# Design review: a nanobody against UPF0342 protein PEPE_0673

The target was UPF0342 protein PEPE_0673, from Lactobacillaceae.

Target sequence: MAVNIYDTANQMEQEIRQTSEYKSLQEAFAEVRKDEHASALYSKFQDVQSNLQQKQMNGEELTEEEIKNVHEIADQIEKVDLIKDLMDKERNMNQLFSDVSQIIVKPIQELYKN

Starting nanobody, numbered sequentially rather than by an antibody scheme: QVQLQESGGGLVQAGGSLRLSCAVSGSTSSIYAMGWYRQAPGKQREFVASINNIGLKEYRDSVKGRFTISRDNAKNTVYLQMNSLKPEDTAVYYCNAELSGSYSSLGAQNYWGQGTQVTVSS

This is the structural model for those sequences.
């Protein structure tokens, strides 16, 4: 029997949509989007994360203003349960993806073991 | 690549404290978050605590108020201070590094340490 790995990948995509991790994440996003304050704060968080990650990759230091902004955003997020719940669901989804990725890479990893 | 080395586990009486350390080496520039998970015999691995690259901390409800995660960027080390330990905290504790894209990235790779045993006797 011939193996069609792309059909399997498409099946996996459909099944991911049915996992409790995905459904919970979808619900958490919906709840944040209903709340204008949470939505705006989450958007600011995403911008801060993107900037921080770029600077980390470039070996750049944060400015004094950026450090202050990072602390302010973190303090605000600590008080918003909707965002903390969303972040919990994101972590669960990332863990699922990591577990699946480990299964997928195993055959290749085994070839490099001597 | 990222390598993680845990230390600080051991045997402790209920009510006691331990401090776990996780030294991080390798290509650390894209780490979004560092954290701790634990796994008791016969159970699934469960989340304990994390700290992300803006310092935001998250905890499993059952450890909130007893455990504190922190990091020392100069030493590339993440710590888990565990106070008021209970027998149900007995597990192998694993350090985790989550690499991600430019924001709350899904699809990020995860790196794991070898684990350190924590045993809490009654």
């Amino acid at each position: 029997m011939a193996v069609n790995i792309y059909d399997t990948a498409n099946q996996m995509e459909q099944e991911i949509r049915q996992t409790s991790e995905y459904k919970s994440l979808q619900e958490a996003f919906a709840e944040v989007r209903k709340d204008e304050h949470a939505s705006a704060l989450y958007s600011k968080f995403q911008d801060v994360q993107s900037n921080l990650q770029q600077k980390q990759m470039n070996g750049e230091e944060l400015t004094e203003e950026e450090i202050k902004n990072v602390h302010e955003i973190a303090d605000q997020i600590e008080k918003v349960d909707l965002i903390k719940d969303l972040m919990d669901k994101e972590r669960n989804m990332n863990q699922l993806f990591s577990d699946v990725s480990q299964i997928i890479v195993k055959p290749i990893q085994e070839l490099y073991k001597n | 690549q990222v390598q993680l080395q845990e230390s600080g586990g051991g045997l402790v009486q209920a009510g006691g404290s331990l401090r776990l350390s996780c030294a991080v080496s390798g290509s650390t520039s894209s780490i979004y978050a560092m954290g701790w998970y634990r796994q008791a015999p016969g159970k699934q691995r469960e989340f304990v605590a994390s700290i992300n690259n803006i310092g935001l901390k998250e905890y499993r409800d059952s450890v909130k108020g007893r455990f504190t995660i922190s990091r020392d960027n100069a030493k590339n080390t993440v710590y888990l201070q565990m106070n008021s330990l209970k027998p149900e905290d007995t597990a192998v504790y694993y350090c985790n590094a989550e690499l991600s894209g430019s924001y709350s990235s899904l699809g990020a790779q995860n790196y794991w340490g070898q684990g350190t045993q924590v045993t809490v006797s009654s």

All structures and binding outcomes here were computed, not measured.

## 1. Leu106Ile

Leu106Ile was predicted to be tolerated. In the binder's CDR3, leucine had found no lasting partner, whereas isoleucine rested against target Phe97. This hydrophobic contact brought no clear benefit, and the starting design remained the template for the next trial.

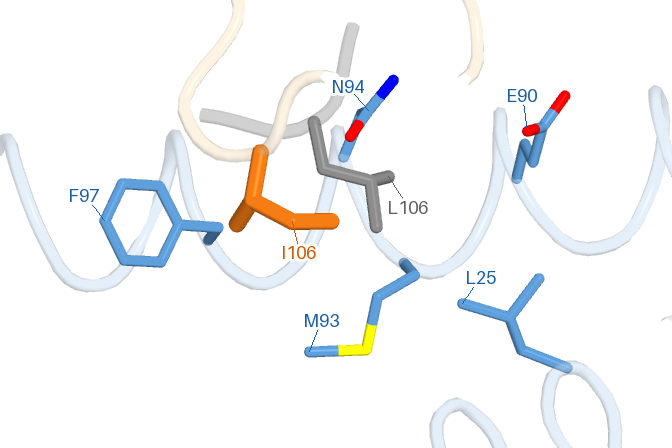
Leu106Ile, with the old side chain in gray, the new one in orange and target Leu25, Glu90, Met93, Asn94 and Phe97 in blue. These views use one predicted model apiece and draw its polar contacts as dashes; some don't hold up in repeat predictions, and the text doesn't count them.

## 2. Tyr32Leu/Asn52Pro/Ala108Gly

Tyr32Leu/Asn52Pro/Ala108Gly was expected to hurt badly and was dropped. Tyr32 in CDR1 had leaned on target Gln49, while Asn52 in CDR2 and Ala108 in CDR3 had only grazed the target. The variant could not be placed reliably. Losing the aromatic ring or constraining CDR2 with proline may have been responsible, but this trial could not separate the swaps.

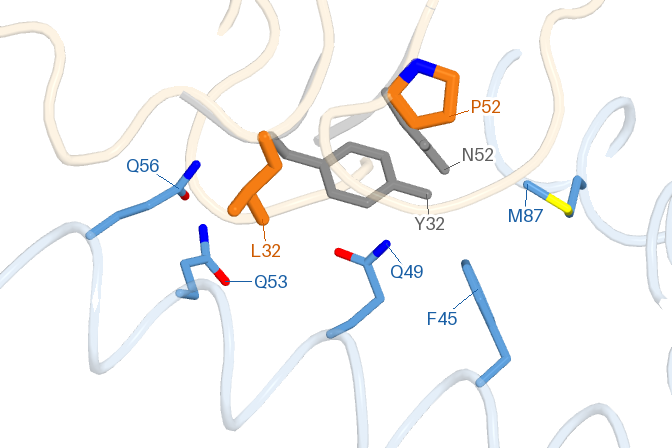
Tyr32Leu and Asn52Pro, laid onto the earlier design's pose, with target Phe45, Gln49, Gln53, Gln56 and Met87.

## 3. Tyr32Phe/Glu58Leu/Ser105Gly

Tyr32Phe/Glu58Leu/Ser105Gly was predicted to be neutral, leaving the template unchanged. Phenylalanine kept the contact with target Gln49, suggesting that the tyrosine hydroxyl was dispensable. In CDR2, Glu58 had formed a salt bridge with target Arg91 but sat near the like charge of Asp88; leucine traded both for contact with target Lys84 and Met87. Binder position 105 had no steady partner either way.

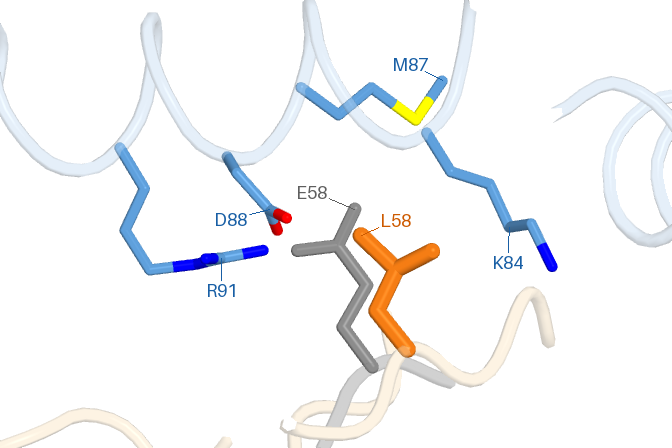
Glu58Leu beside target Lys84, Met87, Asp88 and Arg91.

## 4. Leu56Val/Leu106Ile/Gly107Phe

Leu56Val/Leu106Ile/Gly107Phe was predicted to be advantageous and became the template. In CDR2, the shorter Val56 stayed against target Ile77 and Met87 and exchanged Glu78 for Ala74 and Lys84, while the backbone of binder Lys57 gained a hydrogen bond to target Glu78.

In CDR3, Ile106 lay against target Glu90 and Met93, its backbone bonded to Asn94. Binder Phe107 covered target Phe97, which glycine had only brushed. The added hydrophobic contact plausibly helped outweigh contacts lost by binder Glu98 and Trp112, although no single swap could be credited.

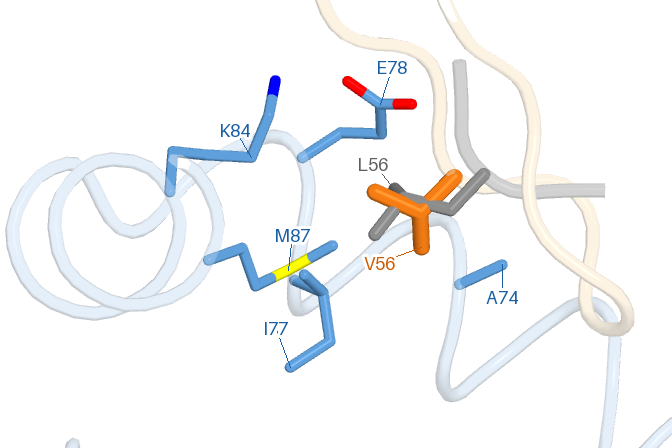
Leu56Val among target Ala74, Ile77, Glu78, Lys84 and Met87.

## 5. Ser105Thr

Ser105Thr was expected neither to help nor to hurt, and was not kept. This CDR3 position hydrogen-bonded to target Asn94 through its backbone before and after the swap, which probably explains why an extra methyl group mattered little.

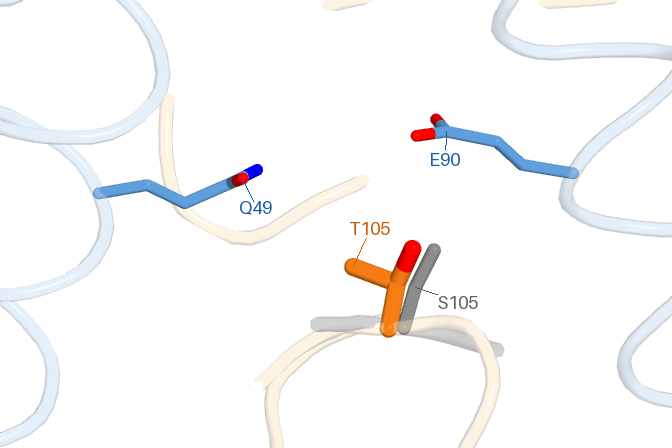
Ser105Thr with target Gln49 and Glu90.

## 6. Asn52Ser

The prediction for Asn52Ser was that it would be damaging. Asparagine had lightly touched target Phe45, Gln49 and Met87, and the shorter serine no longer reached Met87. Nearby, binder Val56 lost target Lys84 and gained Phe45. Asparagine may help shape CDR2, since its own faint contacts hardly explained the result.

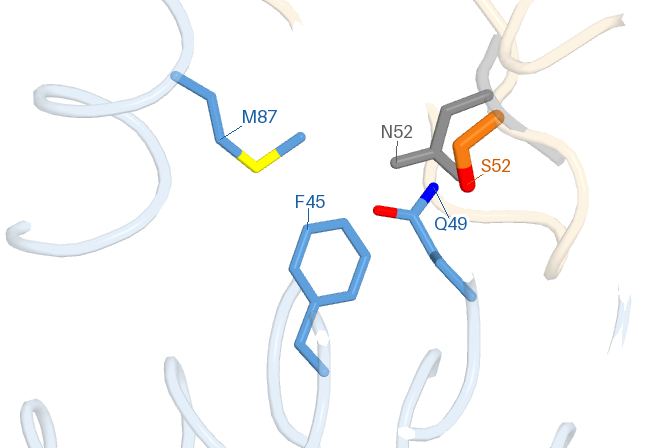
Asn52Ser near target Phe45, Gln49 and Met87.

## 7. Glu58Met

Glu58Met was expected to help, and it was carried forward. Methionine gave up the salt bridge to target Arg91 and the contact with Met87, lying instead along Lys84 and Asp88. A flexible, uncharged side chain probably suited this spot because it removed the repulsion from target Asp88. Leucine had done that without benefit in trial 3, though alongside other swaps and on an earlier template. Elsewhere, binder Glu98 regained a hydrogen bond to target Asn94, while binder Ser30, Tyr32 and Asn53 lost contacts.

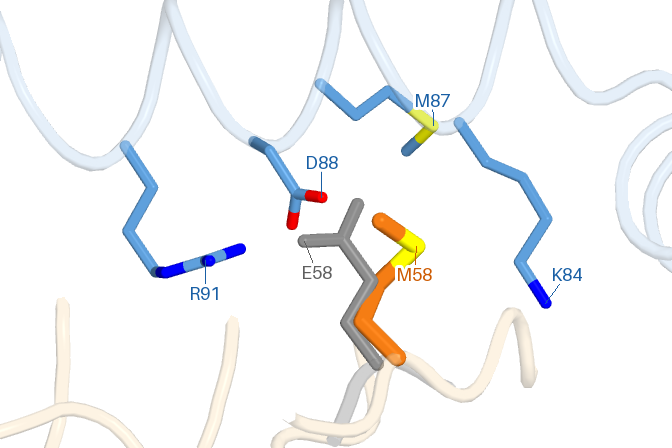
Glu58Met with target Lys84, Met87, Asp88 and Arg91.

## 8. Asn53Leu/Val56Leu/Met58Gln

Together, the CDR2 swaps Asn53Leu/Val56Leu/Met58Gln were predicted to be damaging. Binder Leu53 replaced a hydrogen bond to target Gln49 with nonpolar contact at Leu52 and Gln53. Binder Leu56 shifted from target Ala74 toward Glu78, and binder Gln58 bonded to target Arg91. The backbone of binder Lys57 lost its hold on target Glu78 and Lys84, perhaps because the longer leucine beside it displaced the loop, but the cause was not isolated.

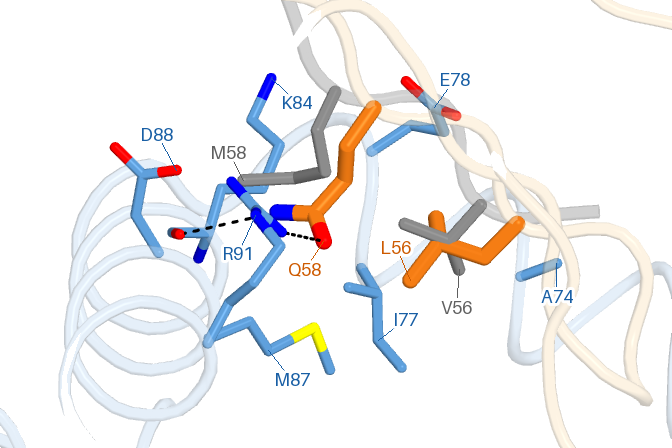
Val56Leu and Met58Gln with target Ala74, Ile77, Glu78, Lys84, Met87, Asp88 and Arg91.

## 9. Asn53Tyr

Asn53Tyr was expected to hurt. In place of asparagine's hydrogen bond to target Gln49, tyrosine bonded to that residue's backbone and pressed against it and Leu52. Despite gains elsewhere, binder Lys57 and Glu98 lost their bonds to target Lys84 and Asn94, respectively. With trial 8, this suggested that a small polar residue fitted here better than a bulkier one.

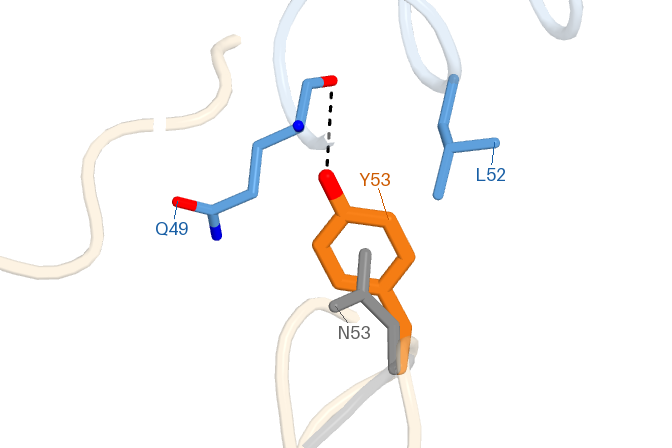
Asn53Tyr beside target Gln49 and Leu52.

## 10. Ser50Tyr/Asn52Ala/Ile106Arg

Ser50Tyr/Asn52Ala/Ile106Arg was predicted to be damaging, so the template stood. Tyr50 in CDR2 made fuller contact with target Arg91 than serine had. Binder Arg106 formed a salt bridge with target Glu90, whereas isoleucine in this template had only skimmed target Ser101. Binder Ala52 lost asparagine's light touch on target Phe45 and Met87. Given trial 6, removing that asparagine may have outweighed the new contacts.

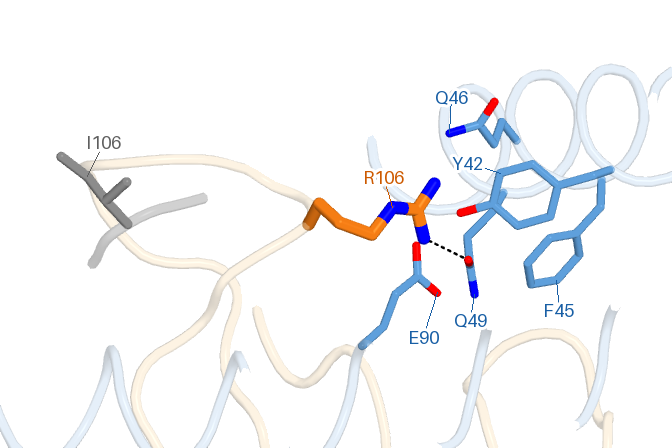
Ile106Arg, with the old binder laid onto the new pose, near target Tyr42, Phe45, Gln46, Gln49 and Glu90.

## 11. Ser102Tyr

Ser102Tyr in CDR3 was predicted to be tolerated but was not adopted. Serine and tyrosine alike scarcely reached target Gln53, so the ring apparently found little to engage.

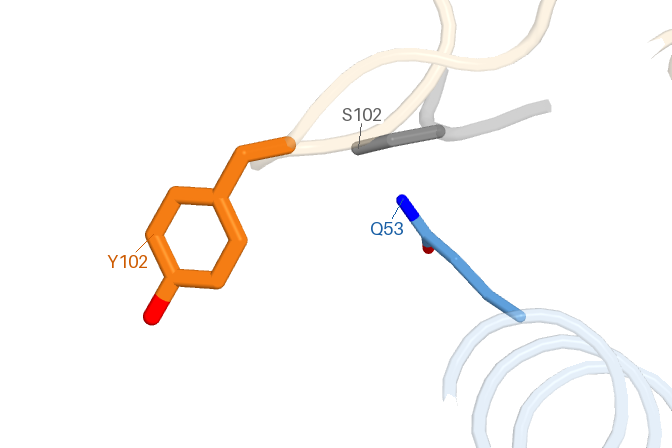
Ser102Tyr, with the old binder laid onto the new pose, near target Gln53.

## 12. Ala108Gly

On its own, Ala108Gly was predicted to be advantageous, and it entered the template. Alanine had sat loosely by target Asn94 and Ser98, whereas glycine made a backbone hydrogen bond to Asn94. That target residue also gained bonds from binder Asn110 and the backbones of Ser105 and Ile106. Glycine's small size and flexibility probably let CDR3 settle around the amide. In hindsight, the damage in trial 2 more likely came from the other swaps.

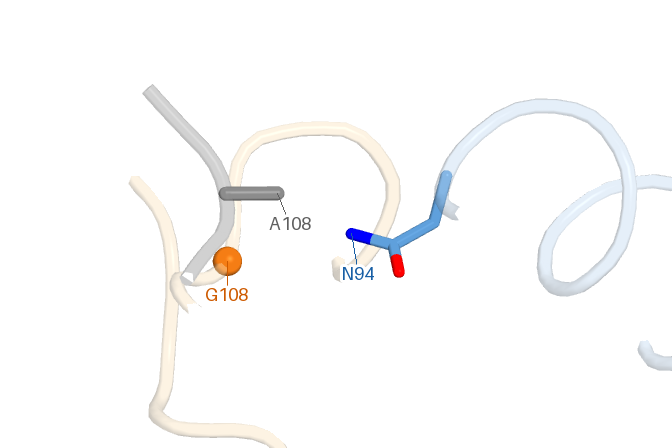
Ala108Gly beside target Asn94.

## 13. Asn110Gln

The conservative swap Asn110Gln was expected to hurt. Asn110 in CDR3 had hydrogen-bonded to target Asn94 and Gln95, but glutamine made only glancing contact. Binder Ser105 also lost its bond to target Asn94, and binder Ile106 came away from target Glu90 and Met93. The extra methylene seemed to put the amide out of register and disturb the loop.

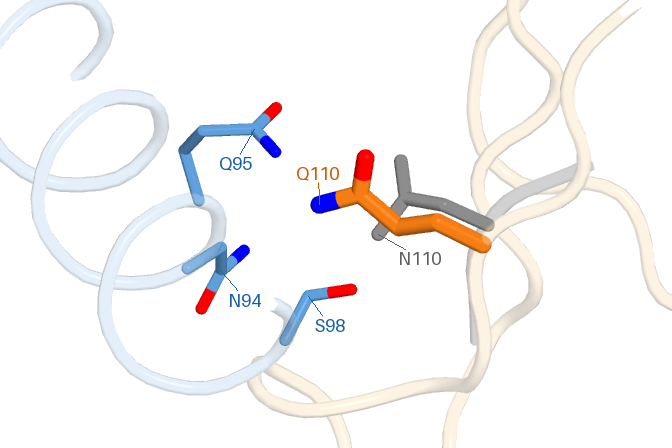
Asn110Gln with target Asn94, Gln95 and Ser98.

## 14. Ser30Ala/Gly101Asp/Ile106His

A damaging effect was predicted for Ser30Ala/Gly101Asp/Ile106His. Positions 30 in CDR1 and 101 in CDR3 had little target contact before or after. The more polar His106 lost isoleucine's fit against target Glu90 and Met93, along with the backbone bond to Asn94. That made it the likeliest cause, although it was not tested alone.

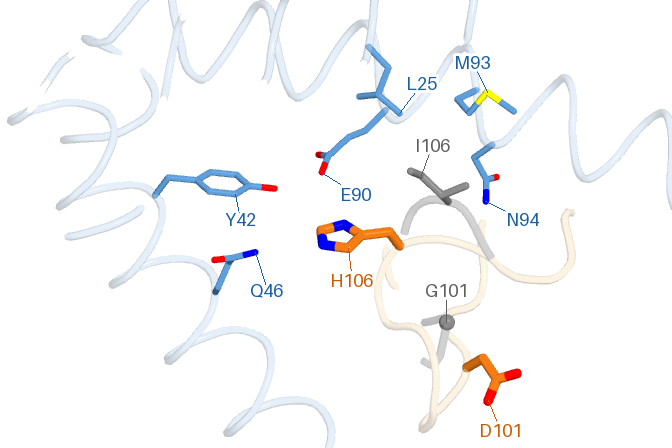
Ile106His and Gly101Asp with target Leu25, Tyr42, Gln46, Glu90, Met93 and Asn94.

## 15. Tyr32Asn/Ile106Val/Phe107Asp

Tyr32Asn/Ile106Val/Phe107Asp was expected to hurt. Binder Val106 preserved isoleucine's contacts, which pointed toward the other swaps. Binder Asn32 hydrogen-bonded to target Gln49 but lacked the ring that had covered Phe45 and Gln49. Binder Asp107 still met target Phe97, placing a charge against a hydrophobic surface. Either lost ring could have contributed.

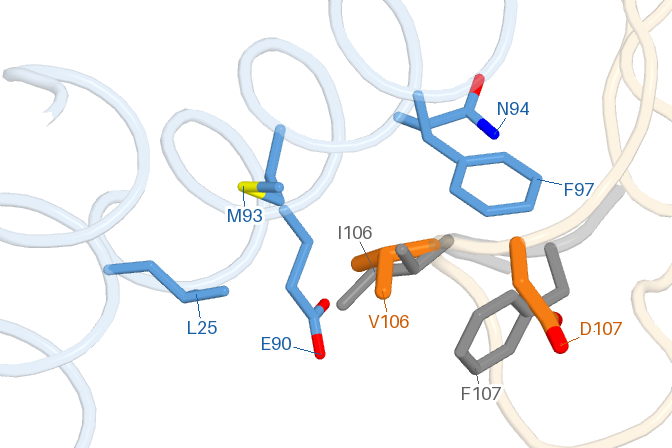
Ile106Val and Phe107Asp with target Leu25, Glu90, Met93, Asn94 and Phe97.

## 16. Tyr32Leu

Tyr32Leu alone was predicted to be severely damaging. Leucine left target Phe45 and Gln49 for Gln53, and binder Lys57, Ser105 and Ile106 lost contacts in the other loops. Since phenylalanine had been tolerated in trial 3, the position appeared to need a flat aromatic ring rather than hydrophobicity alone.

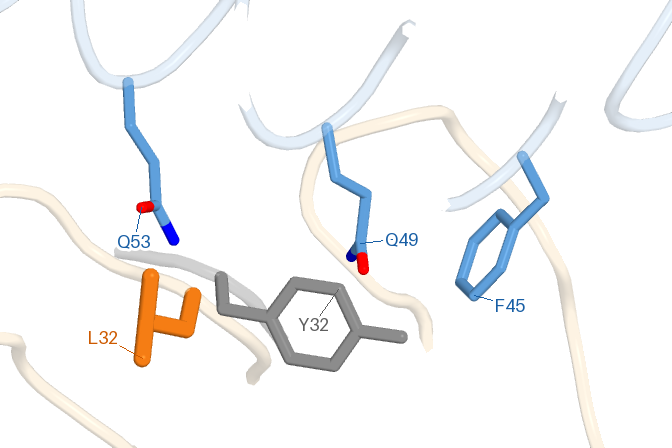
Tyr32Leu near target Phe45, Gln49 and Gln53.

## 17. Ser29Gly/Val56Ser/Ile106Phe

Ser29Gly/Val56Ser/Ile106Phe was expected to hurt greatly. Position 29 in CDR1 stayed peripheral. Binder Ser56 exchanged valine's nonpolar contact with target Ala74 and Ile77 for a hydrogen bond to Glu78. Binder Phe106 found no stable partner, and its neighbours Ser105 and Gly108 lost their backbone bonds to target Asn94. Weakening both CDR2 and CDR3 may explain the size of the loss.

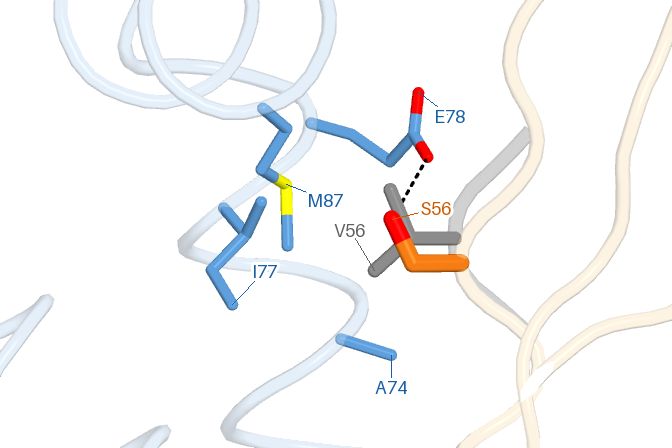
Val56Ser among target Ala74, Ile77, Glu78 and Met87.

## 18. Asn110His

Asn110His was predicted to be highly damaging. Histidine kept a hydrogen bond to target Asn94 but not to Gln95, while binder Tyr32 lost target Phe45 and binder Lys57 lost target Lys84. As with glutamine, a larger side chain seemed to fit poorly, although the contacts did not explain why histidine cost so much more.

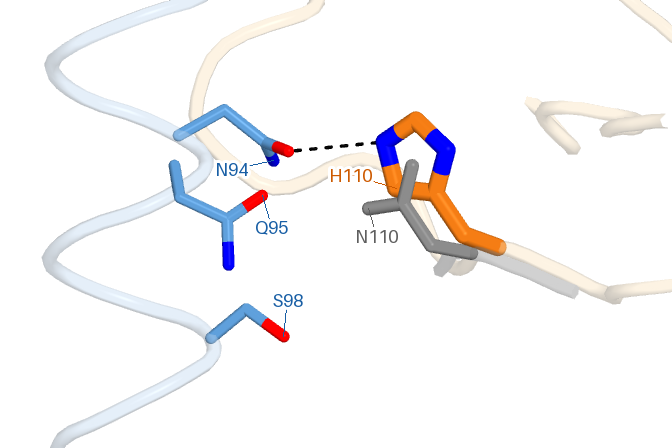
Asn110His with target Asn94, Gln95 and Ser98.

## 19. Asn52Phe

Asn52Phe was expected to hurt and was set aside. The ring settled against target Met87, which asparagine had only brushed, and binder Asn53 and Met58 gained contacts. However, binder Tyr32 parted from target Phe45, and binder Lys57 from target Lys84. With smaller and larger replacements both faring poorly, Asn52 probably served to maintain the shape of CDR2.

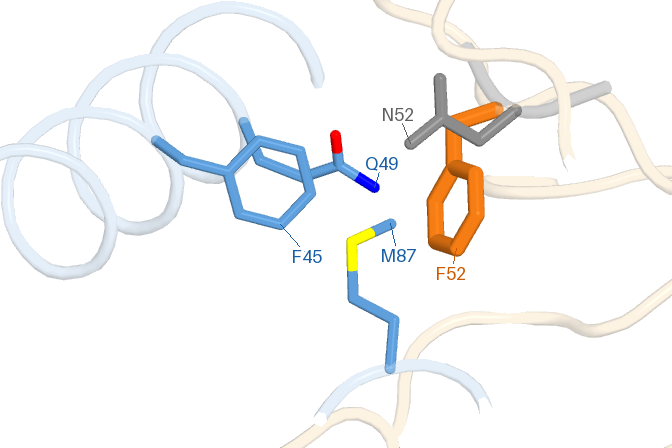
Asn52Phe near target Phe45, Gln49 and Met87.

## The final design and what the target favors

The best design was the template from trial 12, carrying Leu56Val/Glu58Met/Leu106Ile/Gly107Phe/Ala108Gly. Its predicted binding was far better than that of the start, and its interface was modelled with confidence.

Final sequence: QVQLQESGGGLVQAGGSLRLSCAVSGSTSSIYAMGWYRQAPGKQREFVASINNIGVKMYRDSVKGRFTISRDNAKNTVYLQMNSLKPEDTAVYYCNAELSGSYSSIFGQNYWGQGTQVTVSS

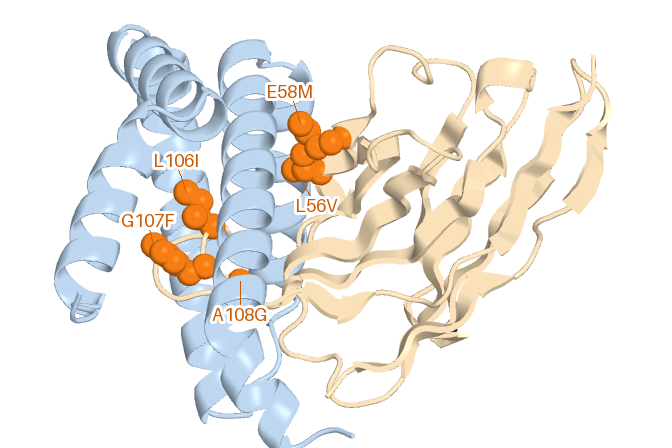
The whole final complex, with the target in pale blue, the binder in pale orange and side chains that differ from the start as orange spheres.

In CDR1 and CDR2, the predictions favored an aromatic ring at position 32 against target Phe45 and Gln49, and asparagine at binder positions 52 and 53. They favored a compact hydrophobic residue at binder position 56, facing target Ala74 and Ile77, and uncharged methionine at 58, near target Lys84 and Asp88. Between these, the backbone of binder Lys57 held target Glu78 and Lys84. Binder Ile54 met target Phe45, Val70 and Ala74, while framework Tyr37 and Phe47 met target Gln95 and Arg91, respectively, but none of these three was varied.

In CDR3, the predictions favored isoleucine at 106 against target Glu90 and Met93, and phenylalanine at 107 against target Phe97. Glycine at 108 and asparagine at 110 supported a hydrogen-bond network around target Asn94, made largely by the binder's backbone.

The predictions argued against removing the ring at binder position 32, replacing Asn52, enlarging Asn53 or Asn110, and placing an acid beside target Asp88. Less certainly, because the swaps came in combination, they disfavored polar residues at binder positions 56 and 107, and charged or aromatic ones at 106. New side-chain contacts were generally a poor trade when they disturbed the fit of the surrounding loops.